A surface rich in lysine and arginine is comfortable in water, and a binder must repay every polar group it takes out of the solvent. That was the problem posed by a site of helices and loops on the bacterial protein annotated as Pathogenicity locus, whose sequence here may be a single domain.

Target sequence: MKNKKNQIKSDLLNIPGVGKSISRDLREVGIKKISDLKEKNPDELYRKLCSIRNAKIDRCVLYVFRCAVYFASNQQHQPELLRWWNWKDDR

Starting nanobody: QLQLVESGGGLVQAGGSLRLSCTASGSTRYWGWFRQGPGKEREFVAYIIIGGGITYYADSVKGRFTISRDNAKNTLYLQMNSLKSEDTAVYYCAAVSDDSEYGEEVWGKGTRVTVSS

Predicted starting complex, target first:
């Protein structure tokens, strides 16, 4: 049986800002690995989660989803864009 | 509860080198160094994402500083070469625990680096 060393690279917990709570949220909306986020619309993922839960969810979850999509969609990253609070709505 | 302990700070002449260490009490998913110079805001220095082995550096330290880790000792290093007076700061280690619920960062108390001319 083969060792799953590369599972770490696909693990949602490796995404900045994604702890166990957000990892469960992402799985609930059909995201099981990092590559599933590539080119997804984070606002649609957030709205889907709210619909599934039949509740308004803290907008920080949306900001983390935006950061997660950016992380998954790019091979190179600006360090400041890996901090989820930089994805909050503009003023 | 994750705890981080920095060491290796001190006084060094410009052009010199210093290596900082940060030992963690538990598993981390991402781990990095920040610094706060006199009268300045805390700024990012270097970062490593453990699961991918991907490293990031602030532009001001690229080519001079190298972040690395030793998994066996659960220790993060910052090798600082070609030091400048502008590098004078308190250096902080920060990490996110592998079992963190919300992705929250934990911070060390800092280690002071002074670069003299």
């Amino acid at each position: 049986m083969k060792n799953k060393k590369n599972q770490i690279k696909s693990d949602l917990l490796n995404i900045p800002g994604v702890g166990k709570s957000i990892s469960r949220d992402l799985r609930e909306v059909g995201i099981k690995k990092i590559s599933d986020l590539k080119e997804k619309n984070p606002d649609e993922l957030y709205r889907k989660l709210c619909s599934i839960r039949n509740a308004k969810i803290d907008r920080c979850v949306l900001y983390v989803f935006r950061c997660a999509v950016y992380f998954a969609s790019n091979q190179q990253h600006q360090p400041e864009l890996l901090r989820w609070w930089n994805w909050k709505d503009d003023r | 509860q994750l705890q981080l302990v920095e060491s290796g700070g001190g006084l060094v002449q410009a052009g010199g080198s210093l290596r900082l260490s940060c030992t963690a009490s538990g598993s981390t998913r991402y781990w990095g160094w920040f610094r706060q110079g006199p009268g300045k805001e805390r700024e990012f220095v270097a970062y490593i994402i453990i699961g991918g082995g991907i490293t990031y550096y602030a532009d001001s330290v690229k080519g001079r500083f190298t972040i690395s880790r030793d998994n066996a000792k659960n220790t993060l290093y910052l090798q600082m070469n070609s030091l400048k007076s502008e590098d004078t700061a308190v250096y902080y280690c920060a990490a996110v625990s592998d079992d963190s619920e919300y992705g929250e960062e934990v911070w060390g108390k800092g280690t002071r680096v002074t670069v003299s001319s």

All structures were computer models, and all binding effects were predicted from them rather than measured. Residues are numbered sequentially along each chain, not by an antibody scheme. Each variant was made from, and compared with, the best design so far, called the reference.

## Variant 1: Tyr102Gly + Glu105Asp

The starting nanobody had no reliable pose on the target, so neither Tyr102 nor Glu105 had identifiable partners. With these changes, it was predicted to bind less readily. The pose remained uncertain, leaving no contacts to explain the cost of removing a ring and shortening an acid.

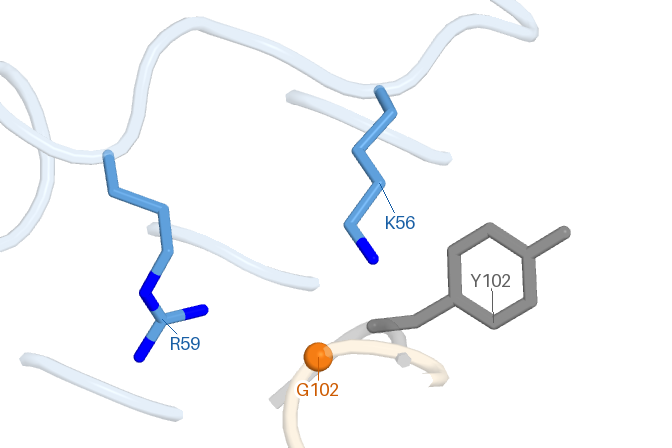
Tyr102Gly near target Lys56 and Arg59, with the old binder laid onto the new pose, the old side chain gray, the new one orange and target residues blue. Each close-up shows one of several predicted models, with close polar atoms joined by dashes; only those that persist from model to model count as bonds in the text.

## Variant 2: Tyr30His

Binder Tyr30, also without dependable contacts, became the smaller histidine. The prediction marked this change as reducing affinity. The binder still could not be placed with confidence, so the cause was unclear.

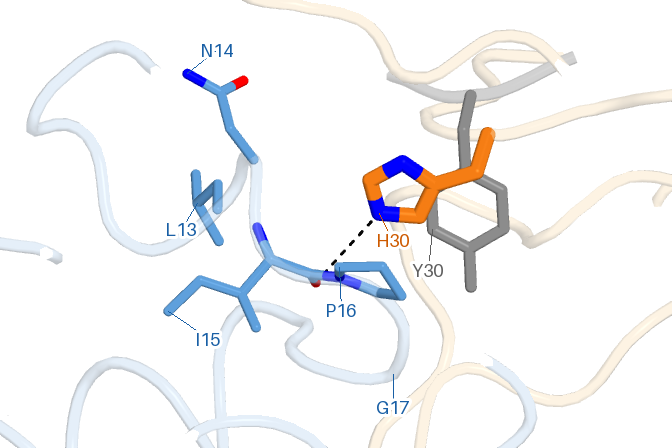
Tyr30His with the target stretch from Leu13 to Gly17.

## Variant 3: Gly52Leu

Binder Gly52, which had no side chain and no established partner, became leucine. The model gave reason to expect much stronger binding, and this variant became the reference. A credible pose emerged, with Leu52 resting against target Asn14 and Phe71. Burying a branched hydrocarbon against an aromatic ring probably supplied an anchor that glycine could not.

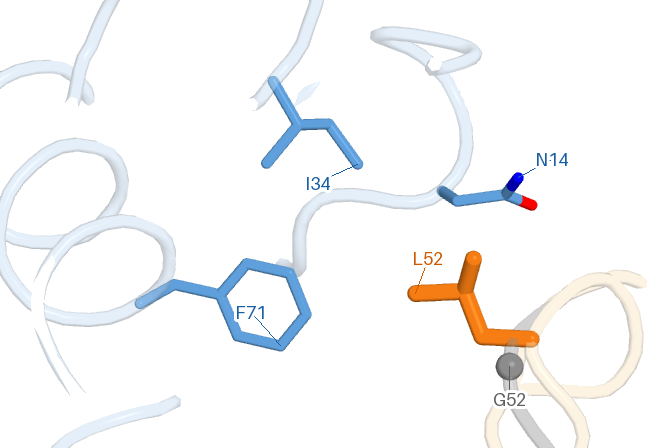
Gly52Leu with target Asn14, Ile34 and Phe71.

## Variant 4: Ile49Thr + Gly51Tyr

Binder Ile49 lay against target Asn14, Pro16 and Phe71, while Gly51 only grazed Asn14. The model suggested that replacing both left affinity far lower, and the pose became uncertain again. Threonine may have offered too little nonpolar surface, or tyrosine may have crowded the interface; their effects could not be separated.

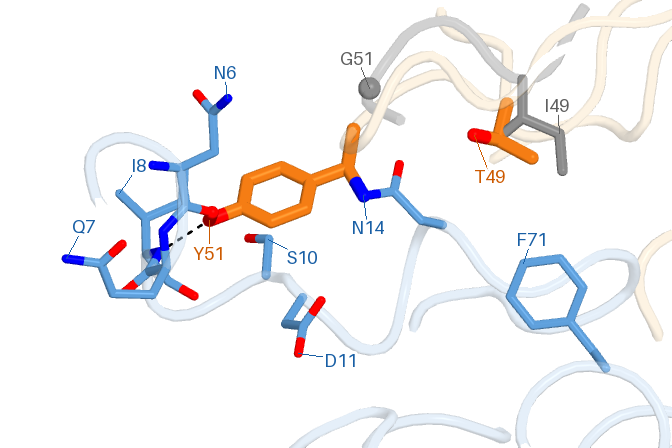
Ile49Thr + Gly51Tyr with target residues including Asp11, Asn14 and Phe71.

## Variant 5: Ser100Gln + Gly103Gln

Binder Ser100 shared a backbone hydrogen bond with target Lys20, and Gly103 brushed target Gly17 and Gly19. With glutamine at both positions, computed binding decreased.

Gln100 kept the backbone bond. Gln103 settled against target Pro16, Gly17 and Val18, hydrogen bonding to the backbone of the latter two, but binder Glu101 lost its packing against target Ser21. The added contacts may have come at the expense of the loop's fit.

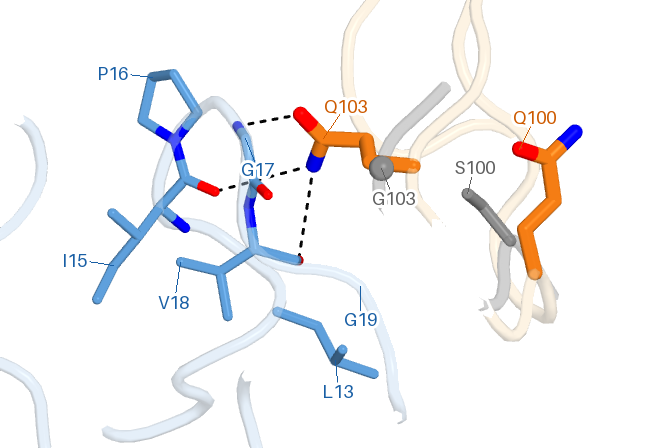
Ser100Gln + Gly103Gln with target residues including Pro16, Gly17, Val18 and Gly19.

## Variant 6: Arg29Ser

Binder Arg29 leaned on target Leu13 and hydrogen bonded to its backbone. Shortening it to serine was expected to weaken the complex greatly. Ser29 scarcely reached Leu13, and a new salt bridge between binder Asp99 and target Lys20 did not compensate. The lost packing, the lost hydrogen bond or both could have been responsible.

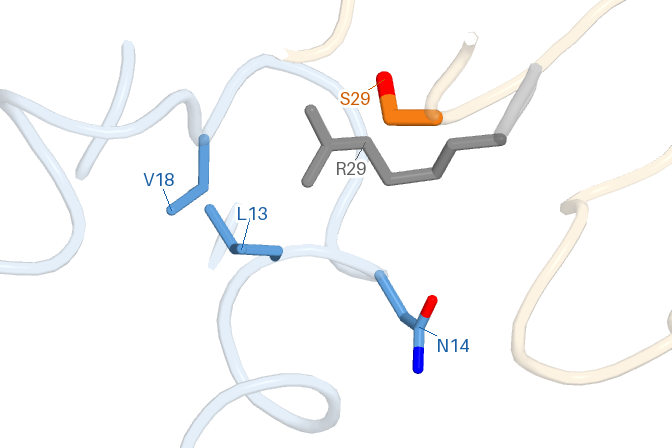
Arg29Ser with target Leu13, Asn14 and Val18.

## Variant 7: Glu101Asp

Binder Glu101 formed a salt bridge with target Arg24, packed against Ser21 and made backbone hydrogen bonds with Lys20 and Ser21. With aspartate there, the nanobody was predicted to bind far less readily.

The backbone bonds survived, and binder Asp98 gained a salt bridge with target Lys9, but the Arg24 bridge and Ser21 packing disappeared. Aspartate carries the same charge on a chain one carbon shorter, so reach appeared to matter.

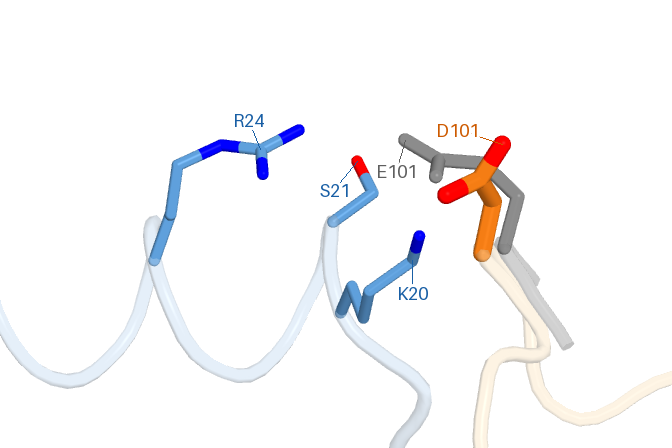
Glu101Asp with target Lys20, Ser21 and Arg24.

## Variant 8: Glu101Gln + Gly103Arg

These changes neutralized binder Glu101, the partner of target Arg24, and put arginine where Gly103 had skimmed target Gly17 and Gly19. The pair was predicted to reduce affinity sharply. No trustworthy pose remained. Removing an acid and adding a bulky cation plausibly suited this basic patch poorly, though neither change was tested alone.

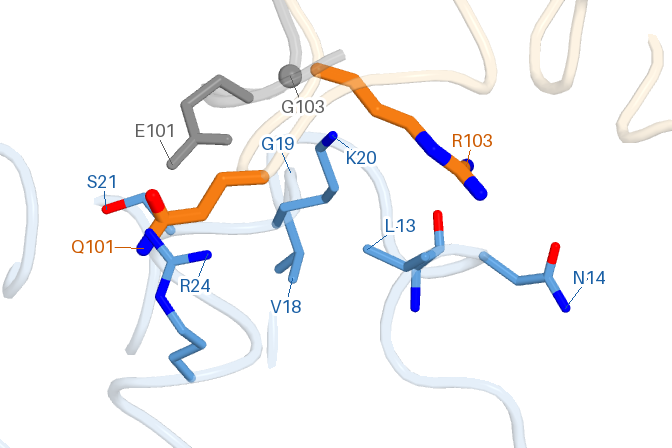
Glu101Gln + Gly103Arg laid onto the earlier design's pose, with target residues including Gly19, Lys20, Ser21 and Arg24.

## Variant 9: Tyr30His

In the reference containing Leu52, binder Tyr30 rested on target Pro16. Exchanging it for histidine gave reason to expect stronger binding, and the change was carried forward. His30 traded the proline contact for a hydrogen bond to the backbone of target Asn14. That bond or the smaller ring may have helped. The same change had been unfavorable in the starting design, so its value apparently depended on the pose that came with Leu52.

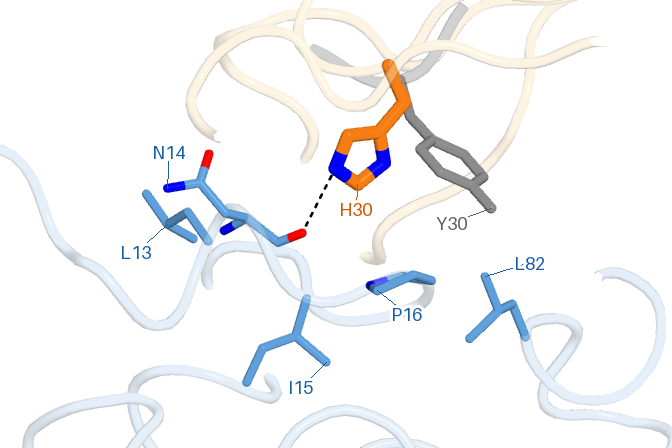
Tyr30His with target residues including Asn14, Pro16 and Leu82.

## Variant 10: Thr55Ile

Binder Thr55 had no lasting contact with the target. The model suggested that isoleucine left affinity about where it was, and the change was not kept. Ile55 found no partner either, and a new contact between binder Leu52 and target Ile34 brought no evident benefit.

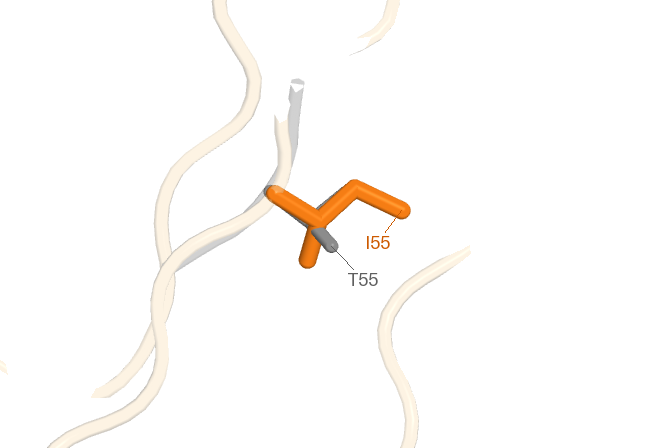
Thr55Ile, with no target residue near enough to draw.

## Variant 11: Trp31Met + Ser97Ala

Neither Trp31 nor Ser97 of the binder touched the target consistently. With both replaced, computed binding increased, and the pair joined the reference.

Met31 and Ala97 made no steady target contacts either, but binder Glu101 gained a salt bridge with target Lys20. An indirect adjustment of the binding loops was one possible explanation, and neither change could be credited alone.

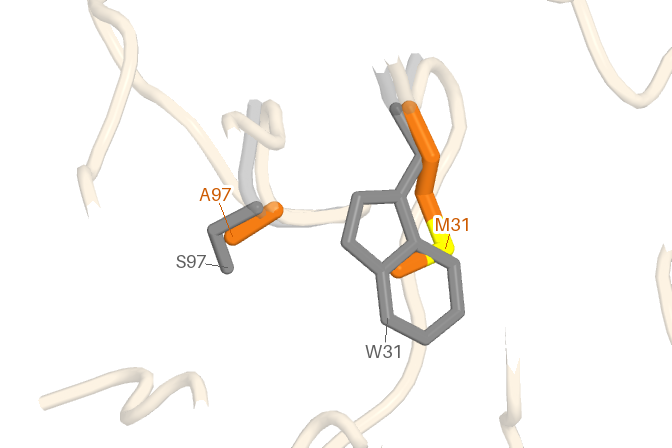
Trp31Met + Ser97Ala, with no target residue close enough to show.

## Variant 12: Arg29Ile

Isoleucine replaced binder Arg29, which both packed against target Leu13 and bonded to its backbone. This was expected to leave the complex about as stable, so arginine stayed. Ile29 kept the packing without the hydrogen bond, while binder His30 picked up contact with target Pro16. Set beside the serine result, this suggested that covering Leu13 mattered more than charge or hydrogen bonding.

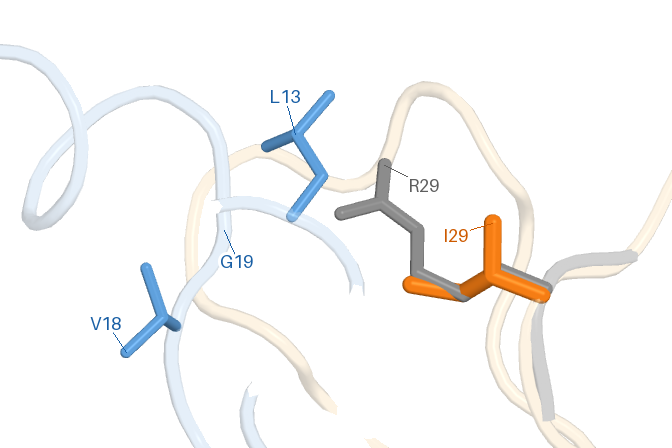
Arg29Ile with target Leu13, Val18 and Gly19.

## Variant 13: His30Ala

Binder His30, hydrogen bonded to the backbone of target Asn14, was trimmed to alanine. The nanobody was predicted to bind much as before, and histidine was retained. Ala30 made no persistent contact, so the bond seemed dispensable. Histidine's earlier advantage may have come mainly from removing tyrosine's bulk in this pose.

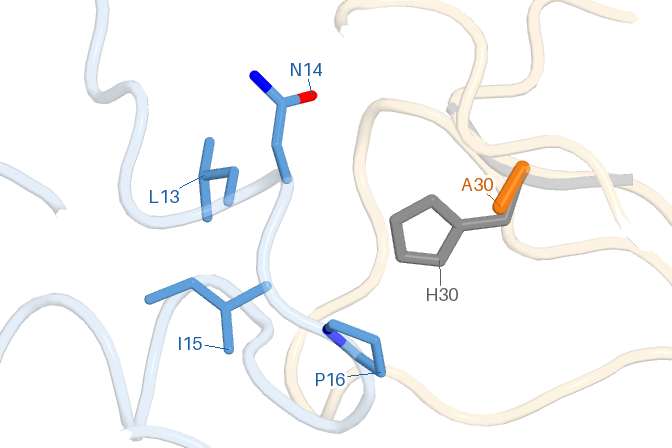
His30Ala with target Leu13, Asn14, Ile15 and Pro16.

## Variant 14: Tyr102Phe

Binder Tyr102 sat against target Ser21. Removing its hydroxyl was predicted to be roughly neutral for affinity, and the reference stood. Phe102 preserved the contact, suggesting that the ring did the work. Binder Glu101 lost its salt bridge to target Lys20 at little apparent cost, which cast doubt on that bridge as the explanation for variant 11.

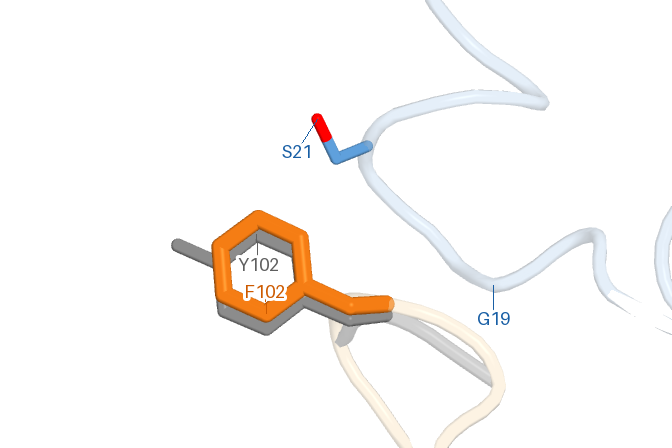
Tyr102Phe with target Gly19 and Ser21.

## Variant 15: Ile49Phe

Binder Ile49, nestled among target Asn14, Pro16 and Phe71, became phenylalanine. There was reason to expect much weaker binding. Phe49 kept Pro16 and reached target Leu82, but lost Asn14 and Phe71. Both side chains are hydrophobic, so the likely problem was shape: a broad, flat ring could not fill the space as a compact, branched chain had.

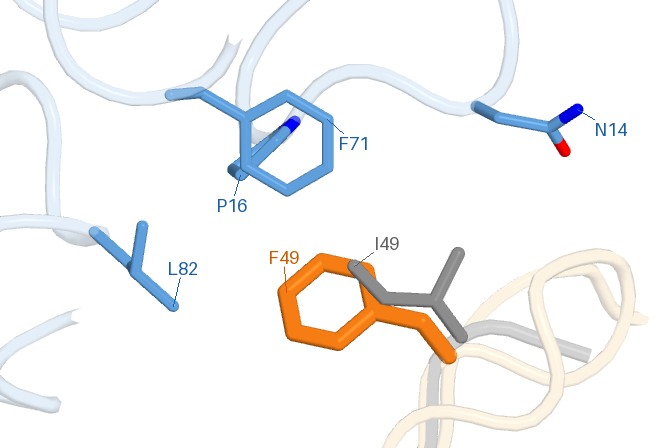
Ile49Phe with target Asn14, Pro16, Phe71 and Leu82.

## Variant 16: Glu101Gln + Glu105Arg

Binder Glu101 formed salt bridges with target Lys20 and Arg24, as Glu105 did with target Arg83. The model suggested that replacing both acids left affinity far lower.

Gln101 kept its backbone bonds and Ser21 contact but lost the salt bridges. Arg105 put a positive charge beside Arg83, and binder Phe34 lost contact with that same residue. Poorer charge pairing was the likely cause, although each change's share was unknown.

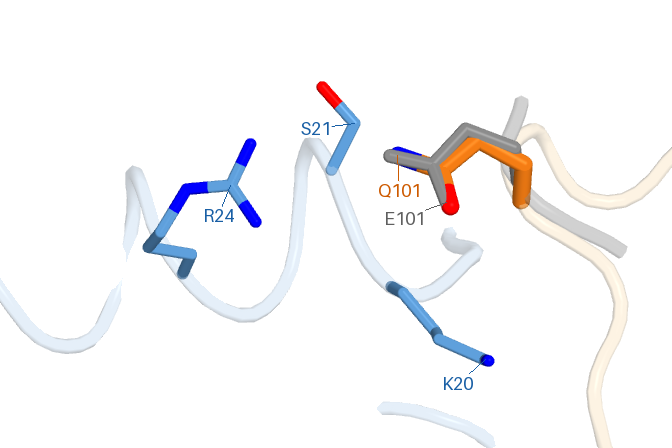
Glu101Gln with target Lys20, Ser21 and Arg24.

## What this target wants

The best design was variant 11, carrying Tyr30His + Trp31Met + Gly52Leu + Ser97Ala. It had a confidently modelled interface and was predicted to bind far better than the start.

Final sequence: QLQLVESGGGLVQAGGSLRLSCTASGSTRHMGWFRQGPGKEREFVAYIIIGLGITYYADSVKGRFTISRDNAKNTLYLQMNSLKSEDTAVYYCAAVADDSEYGEEVWGKGTRVTVSS

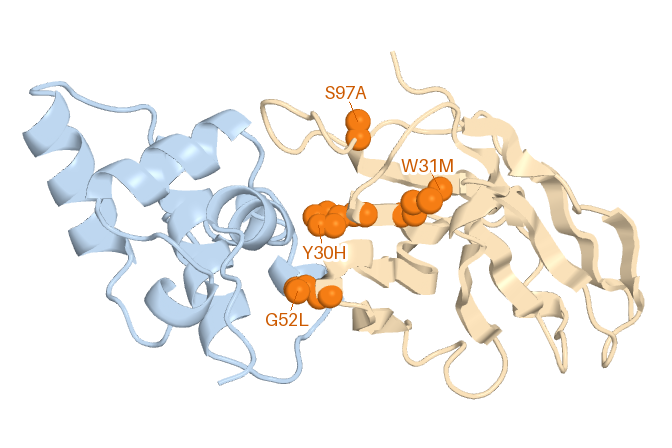
The whole final complex, with the target pale blue, the binder pale orange and side chains that differ from the start as orange spheres.

The predictions favored branched hydrophobic side chains, binder Ile49 and Leu52, against target Asn14 and Phe71. They also favored glutamate at binder position 101, long enough to reach target Arg24 while the backbone of positions 100 and 101 paired with the target's at Lys20 and Ser21. Binder Glu105 complemented target Arg83, though it was never changed alone.

Binder position 29 appeared to need enough side chain to cover target Leu13. Histidine or alanine served at 30 once the pose was established, and either tyrosine or phenylalanine served at 102. Met31 and Ala97 were favored as a pair, apparently indirectly. Completing the interface, but untested, were binder Phe34 on target Arg83, Phe44 on target Pro79, and Tyr56 on target His77 and Leu82.

The predictions argued against shortening or neutralizing binder Glu101, placing phenylalanine at 49, or cutting position 29 down to serine. Larger residues at Gly51 and Gly103, and a positive charge at 105, also looked risky, though each was tried only alongside another change.